# A nanobody against a Nocardia phosphopantetheine-binding protein

The site on this phosphopantetheine-binding protein from Nocardia posed a problem of charge and shape. It combined a helical face with a loop at the end of the chain, and both carried acidic side chains that are costly to pull out of water. All structures and binding effects described here were model predictions, not experimental findings.

Target sequence: MTSSIEEQIGRIIAGLAPKADISIEPNSRLVEDLGFNSLILLELAIALEAEFSLPDLDPSAAAQIVTVADVIELTVGRLPAAESEPV

Starting nanobody: QVQLVESGGGLVQAGGSLRLACIASGRTDDLYVMAWFRQAPGKEREFVAAITLKFGNTYYGESVKGRFTISRDNAKNTVYLQMNRLKPEDTAVYFCAARSEVHRLRRRPELYDFWGQGTQVTVSS

Co-folded model of the target and the binder:
Amino acid sequence: MTSSIEEQIGRIIAGLAPKADISIEPNSRLVEDLGFNSLILLELAIALEAEFSLPDLDPSAAAQIVTVADVIELTVGRLPAAESEPV
Amino acid sequence: QVQLVESGGGLVQAGGSLRLACIASGRTDDLYVMAWFRQAPGKEREFVAAITLKFGNTYYGESVKGRFTISRDNAKNTVYLQMNRLKPEDTAVYFCAARSEVHRLRRRPELYDFWGQGTQVTVSS
């Protein structure tokens, strides 16, 4: 199935989306296109933090999330392994 | 395409400060990250600092951590590098770089799509 972080994030979003069988694209909007509400957004944050061992999400950053691409950017930017690049 | 223009370089005494700016223009809507690299004569380009443009995550090279601060002004499409407690070892050409697609690795120069011309920083003893 998937081994990429983008694909893993997409599956988490798909599992939480109220609308079944929706195609999830980077430009898909969580609220308008996928039916997310405040509770589901909180559940998404919790799921991402658990899956990727992320620190607590900054509320101001969370408020800027609109699309799937935003979720990917926020998650990738907070991954611990990104700071330990080989020389 | 994206154009990057650096400014703020110059000559400064050891212990002093400089603030570099990098202004992005063109198709900037999809930029993910902007970064500073530096290159001293006879050396490879060294990662200095990076900032993601939507969420503001910051990353620093070990040799500058605690002395340099990267920040952004998204309204002006500008990223700043505040350089404090400068040392002669900080002497280099400083380059602004940008990348449009999300990537886990931010410290490798080959991952950056756009580059500025560079600005000289010289720190005298």

Numbering runs sequentially along each chain, without an antibody scheme. At the start, the binder's Tyr32, Lys54 and Phe55 met the target's helical face around Asp70 and Glu73, while its Arg106 and Arg107 reached the target's loop at Glu83 and Glu85. Each trial made swaps in the template, the best design up to that point.

## The flank of CDR2

The first trial changed asparagine 57 to aspartate, tyrosine 59 to arginine and arginine 108 to glutamine. In silico, affinity declined relative to the template. Binder Asn57 had rested on target Gly77 and binder Tyr59 on target Glu83, while position 108 had no steady partner. The variant could not be docked reliably, so no single swap could be blamed.

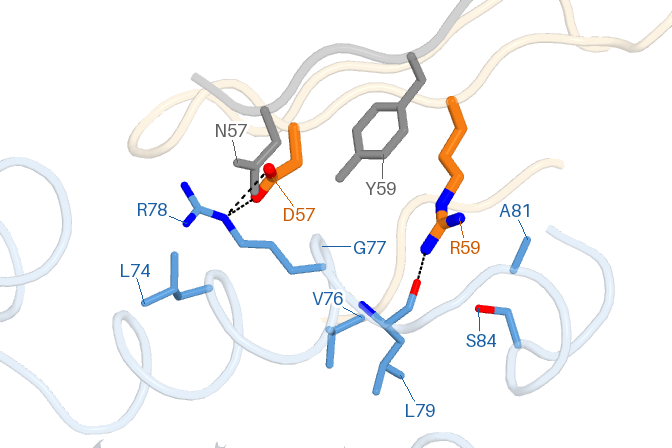
The swaps to Asp57 and Arg59 appear near target Gly77 and Arg78, with old side chains gray, new ones orange and target residues blue. Dashes in these pictures mark polar contacts in a single prediction; some don't hold up in repeat predictions, and the text doesn't count them.

Asparagine 57 to aspartate, alone, was expected to bind far more tightly, and it became the template. The new carboxylate lay against target Arg78 and formed a salt bridge, which the neutral amide could not do. The earlier decline therefore probably involved one or both of the accompanying swaps.

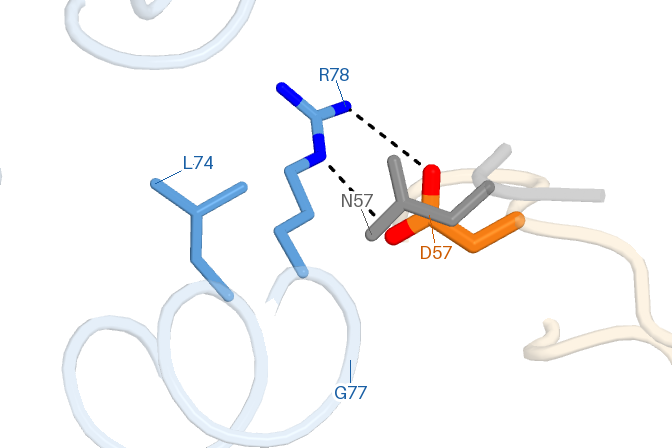
The swap to Asp57 appears with target Leu74, Gly77 and Arg78.

## The middle of CDR3

Modelling histidine 103 to serine suggested unchanged binding, and the template stayed. Histidine had only grazed target Val76, and serine grazed Val76 and Glu6, so this position seemed to contribute little.

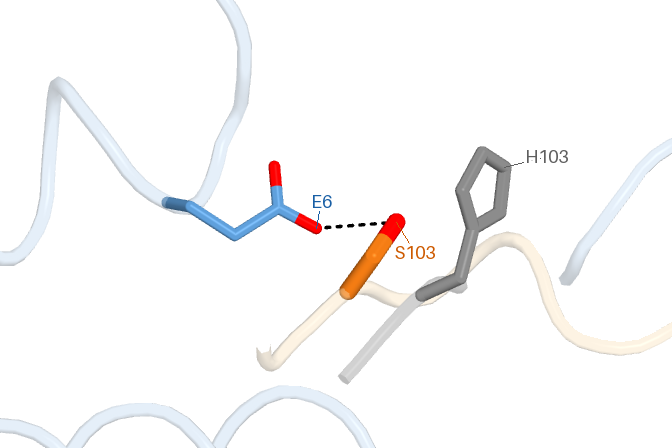
The swap to Ser103 appears with target Glu6.

Following leucine 105 to aspartate, the modelled complex bound about as well as the template, which was retained. Leucine had leaned on target Glu85, whereas aspartate only brushed Pro86 and Val87. Binder Arg106 and Arg107 lost their backbone hydrogen bonds to Glu85, perhaps offset by new bonds from binder Lys54 to target Gln64 and binder Arg104 to target Ser84.

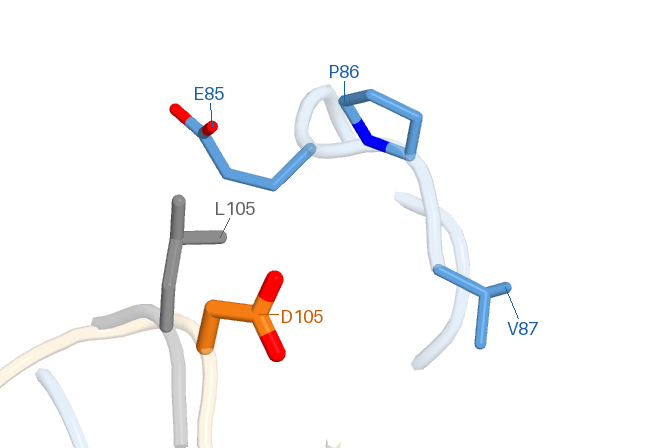
The swap to Asp105 appears with target Glu85, Pro86 and Val87.

The effect of combining glutamate 101 to arginine, histidine 103 to serine and leucine 105 to aspartate was predicted to be weaker binding. The latter two had each been neutral, which cast suspicion on Arg101 or on the combination. Neither residue at 101 held the target, and the bonds to target Glu85 were lost just as with Asp105 alone, so the contacts left the decline unexplained.

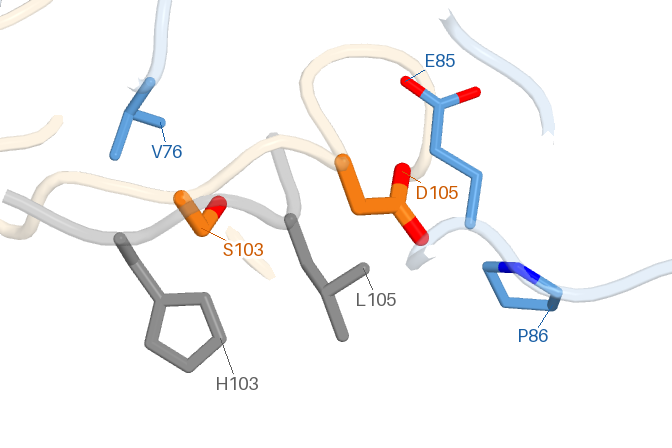
The swaps to Ser103 and Asp105 appear with target Val76, Glu85 and Pro86.

## CDR2 at the end of the target helix

With aspartate 57 to serine, computed affinity fell far below the template's. Serine had no charge to offer target Arg78, and no dependable pose emerged. Since asparagine had also been much poorer, the negative charge appeared to matter more than polarity alone.

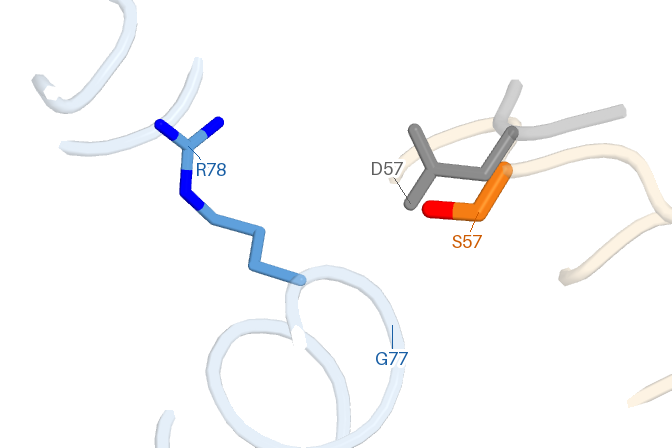
The swap to Ser57 appears with target Gly77 and Arg78.

Tyrosine 59 to histidine was predicted to bind less tightly. Both rings hydrogen-bonded to the backbone of target Gly77, so that bond did not account for the difference. Binder Arg107 lost its backbone bond to target Glu85, but new packing appeared elsewhere, and the cause remained unclear.

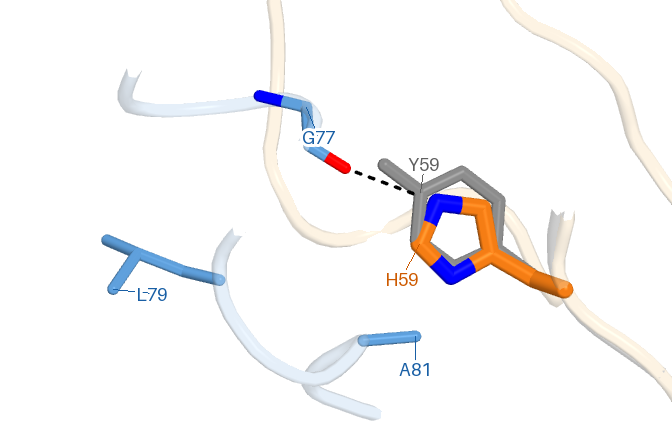
The swap to His59 appears with target Gly77, Leu79 and Ala81, the old binder laid onto the new pose.

## CDR1, CDR3 and the target's acidic patches

Modelling tyrosine 32 to arginine, histidine 103 to serine and arginine 107 to tyrosine together suggested better binding, and this variant became the template. Where Tyr32 had only rested on target Glu73, Arg32 formed salt bridges with Asp70 and Glu73. Binder Tyr107 settled on target Ala81 in place of Glu85, while Ser103 stayed peripheral. The pose shifted, and binder Thr52 and Lys54 gained hydrogen bonds to Glu73. The charge pairing was a plausible benefit, but no swap could be credited separately.

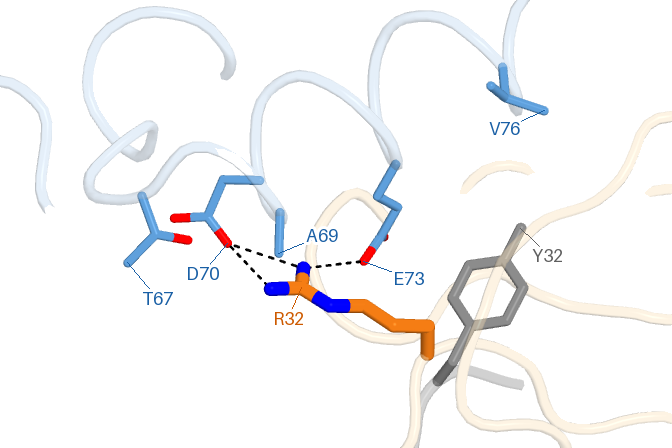
The swap to Arg32 appears with target Ala69, Asp70 and Glu73.

Following arginine 104 to aspartate, the complex showed severely impaired binding in the model. Arginine had lain along target Leu79, Ala81 and Ala82, hydrogen-bonding to the backbone at Pro80 and Ala82. Aspartate made only glancing contacts, probably because it was short and brought negative charge to an acidic loop.

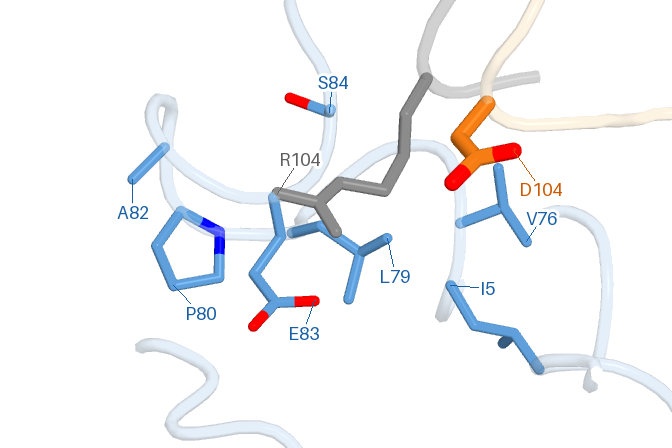
The swap to Asp104 appears with target Leu79, Pro80, Ala82 and Glu83.

The computed effect of serine 103 to phenylalanine was weaker binding. The ring, like serine, merely skimmed target Val76, while binder Arg104 and Tyr107 lost their packing on target Ala81. Its bulk may have disturbed these neighbours in a way that the smaller, polar histidine had not in the earlier template.

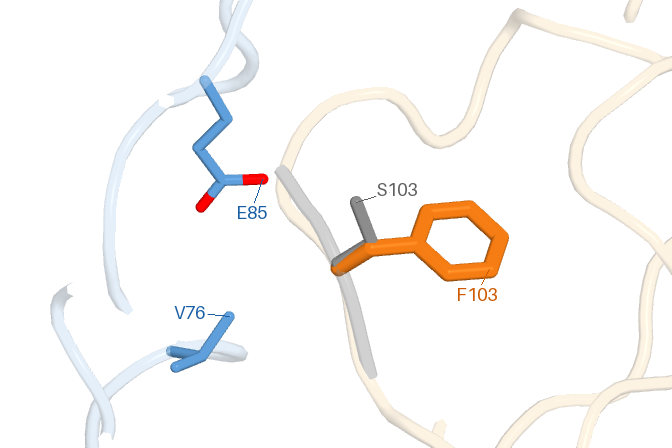
The swap to Phe103 appears with target Val76 and Glu85.

## CDR3 where the target helix meets the loop

In silico, arginine 106 to tyrosine lowered affinity sharply. Arginine had hydrogen-bonded to the backbone of target Val76 and Leu79 and lain against Ala81, whereas tyrosine only brushed Pro86. The end of a helix exposes carbonyl oxygens, which suit a positive group with several hydrogen-bond donors, and tyrosine probably could not fill that role.

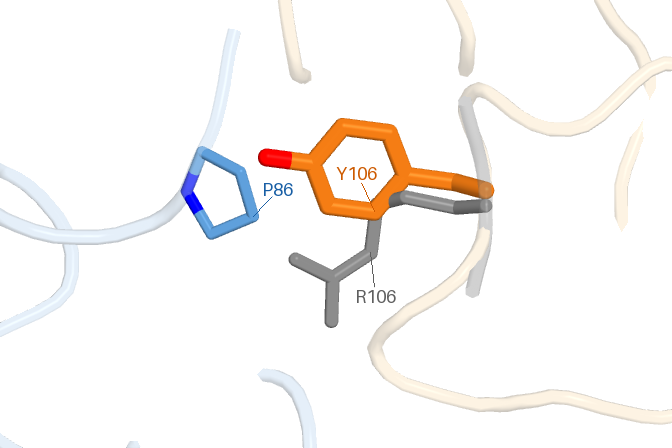
The swap to Tyr106 appears with target Pro86, the old binder laid onto the new pose.

A variant with leucine 53 to methionine, leucine 105 to glutamate and arginine 106 to leucine was expected to bind less tightly. Position 53 stayed at the fringe of target Glu73. Leu105 had covered target Ala82 through Glu85, but neither Glu105 nor Leu106 kept a lasting contact. Losing the arginine was a plausible cause, though this trial did not isolate it.

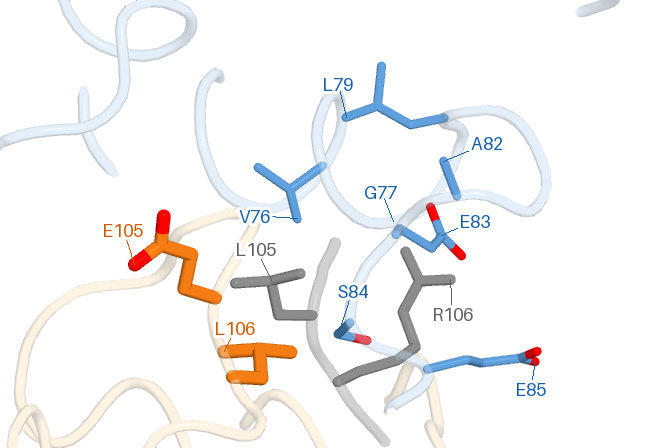
The swaps to Glu105 and Leu106 appear with target Val76, Leu79 and Ala82 through Glu85.

Modelling arginine 106 to glutamine suggested much poorer binding. Although glutamine can donate hydrogen bonds, it scarcely reached target Val76, and packing by binder Arg32, Phe55 and Asp57 also thinned. The site appeared to need arginine's length and charge.

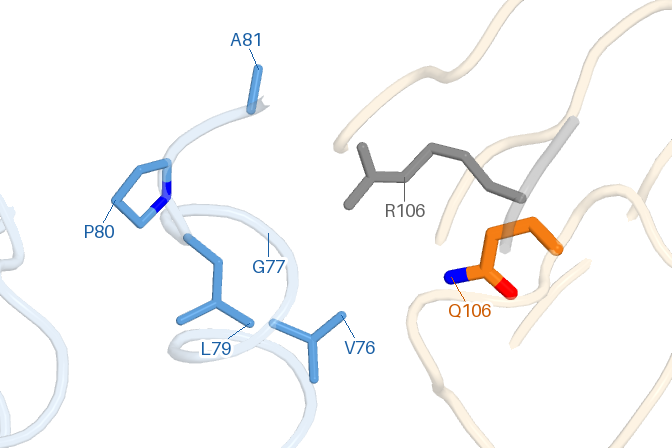
The swap to Gln106 appears with target Val76, Gly77 and Leu79.

## CDR3 along the target's terminal loop

Following leucine 105 to aspartate, now on the shifted template, the complex showed improved predicted binding, and the swap was carried forward. The local contacts did not explain this, since aspartate gave up most of leucine's packing and sat close to the like charge of target Glu83. Elsewhere, binder Phe47 gained packing on target Pro86 and binder Lys54 a backbone bond to target Gln64, while binder Arg32 lost its bridge to target Asp70. The swap had been neutral earlier, so its value evidently depended on context.

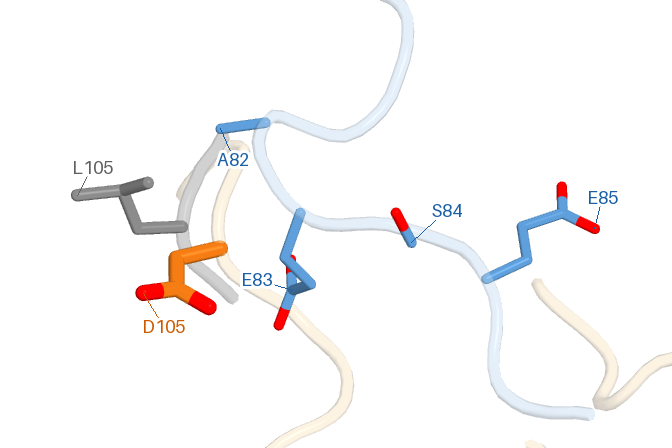
The swap to Asp105 appears with target Ala82 through Glu85.

The predicted effect of tyrosine 107 to isoleucine was far weaker binding. Tyrosine had spread across target Ala81 and Glu83 through Pro86, with a backbone hydrogen bond to Glu83. Isoleucine held none of these, and binder Phe47 left Pro86. A short, branched side chain probably could not reach the loop as tyrosine, and arginine before it, had done.

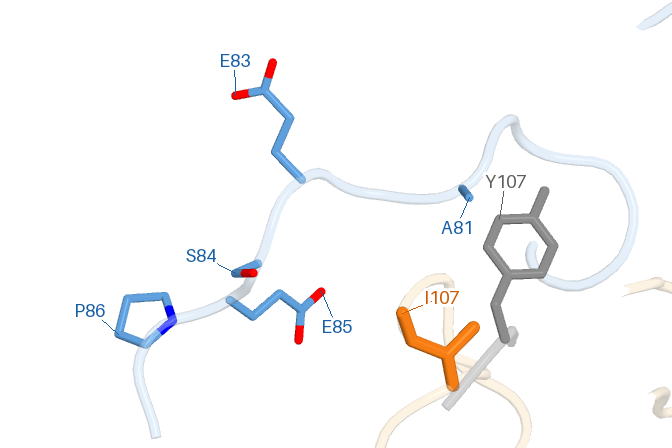
The swap to Ile107 appears with target Ala81 and Glu83 through Pro86.

## The helical face and its surroundings

With arginine 32 to asparagine, lysine 54 to phenylalanine and aspartate 105 to asparagine, computed affinity dropped steeply, and the pose became uncertain. The swaps removed the charges that had bridged binder Arg32 to target Glu73 and binder Lys54 to target Asp70. Leaving both acids unpaired was a reasonable explanation, but the individual costs were unknown.

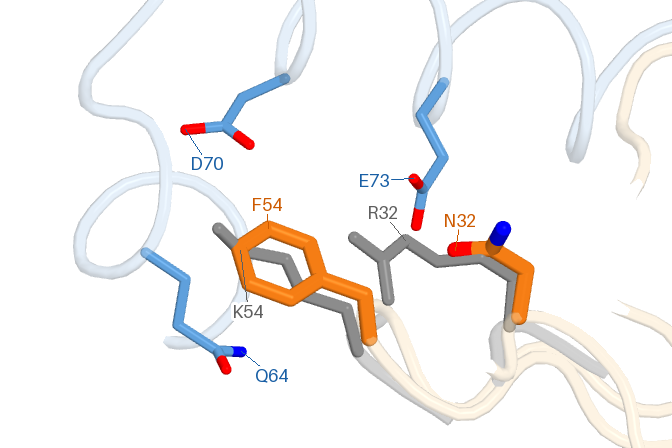
The swaps to Asn32 and Phe54 appear with target Gln64, Asp70 and Glu73, the variant laid onto the earlier pose.

A variant with phenylalanine 55 to tryptophan, arginine 106 to tryptophan and tyrosine 107 to arginine was expected to bind far less tightly. It yielded no trustworthy pose. Binder Phe55 had nestled among target Ala61, Gln64, Ile65, Asp70, Glu73 and Leu74, where tryptophan might have been too large. However, the earlier trials suggested that losing Arg106 could have been enough.

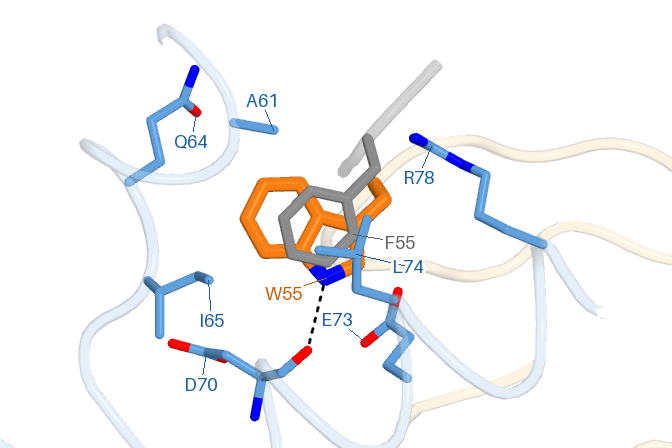
The swap to Trp55 appears with target Ala61, Ile65 and Leu74.

Modelling phenylalanine 55 to tyrosine suggested unchanged binding, and the template stayed. The ring still lay on target Ala61, Ile65, Glu73 and Leu74. A new hydrogen bond to the backbone of target Asp70 perhaps just repaid the cost of burying the hydroxyl.

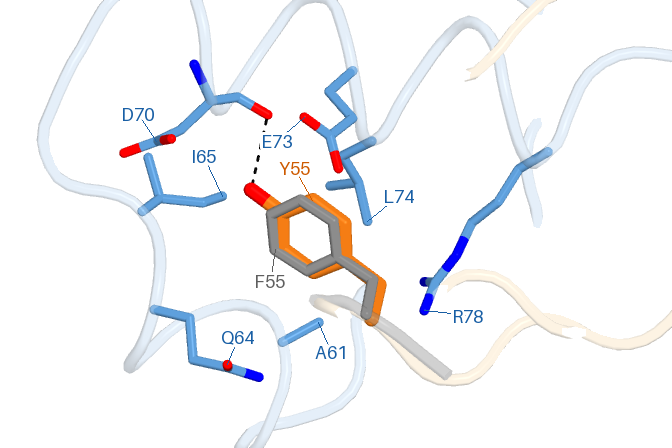
The swap to Tyr55 appears with target Ala61, Ile65, Asp70 and Leu74.

## The interface as a whole

The best design came from the second trial of leucine 105 to aspartate alone, and carried Arg32, Asp57, Ser103, Asp105 and Tyr107. It was predicted to bind far better than the starting nanobody, with a confidently modelled interface.

Final nanobody: QVQLVESGGGLVQAGGSLRLACIASGRTDDLRVMAWFRQAPGKEREFVAAITLKFGDTYYGESVKGRFTISRDNAKNTVYLQMNRLKPEDTAVYFCAARSEVSRDRYRPELYDFWGQGTQVTVSS

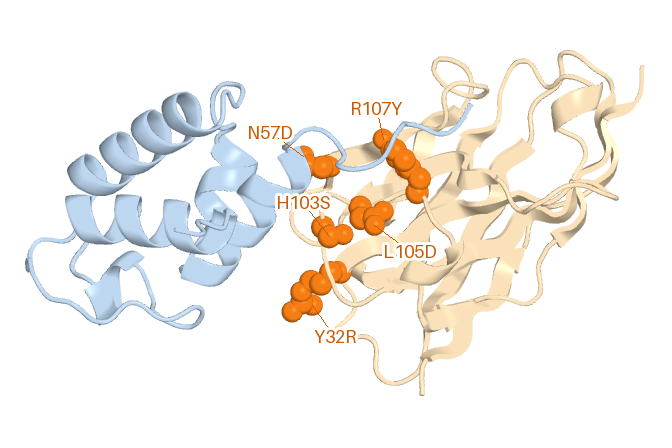
The whole complex shows the target in pale blue, the binder in pale orange and the side chains changed from the start as orange spheres.

On the helical face, the predictions favored an acid at binder position 57 opposite target Arg78, phenylalanine or tyrosine at 55, and tyrosine over histidine at 59. They also favored Arg32 and Lys54 opposite target Glu73 and Asp70, although those positions were tested only in combinations.

Along the target's loop, they favored arginines at binder positions 104 and 106 to hydrogen-bond to the backbone, and a broad tyrosine at 107 to cover the surface. Aspartate at 105 helped only in the later template, for reasons that stayed unclear. The choices to avoid were a neutral residue at 57, phenylalanine at 103, an acid at 104, isoleucine at 107 and any of the tested replacements for Arg106.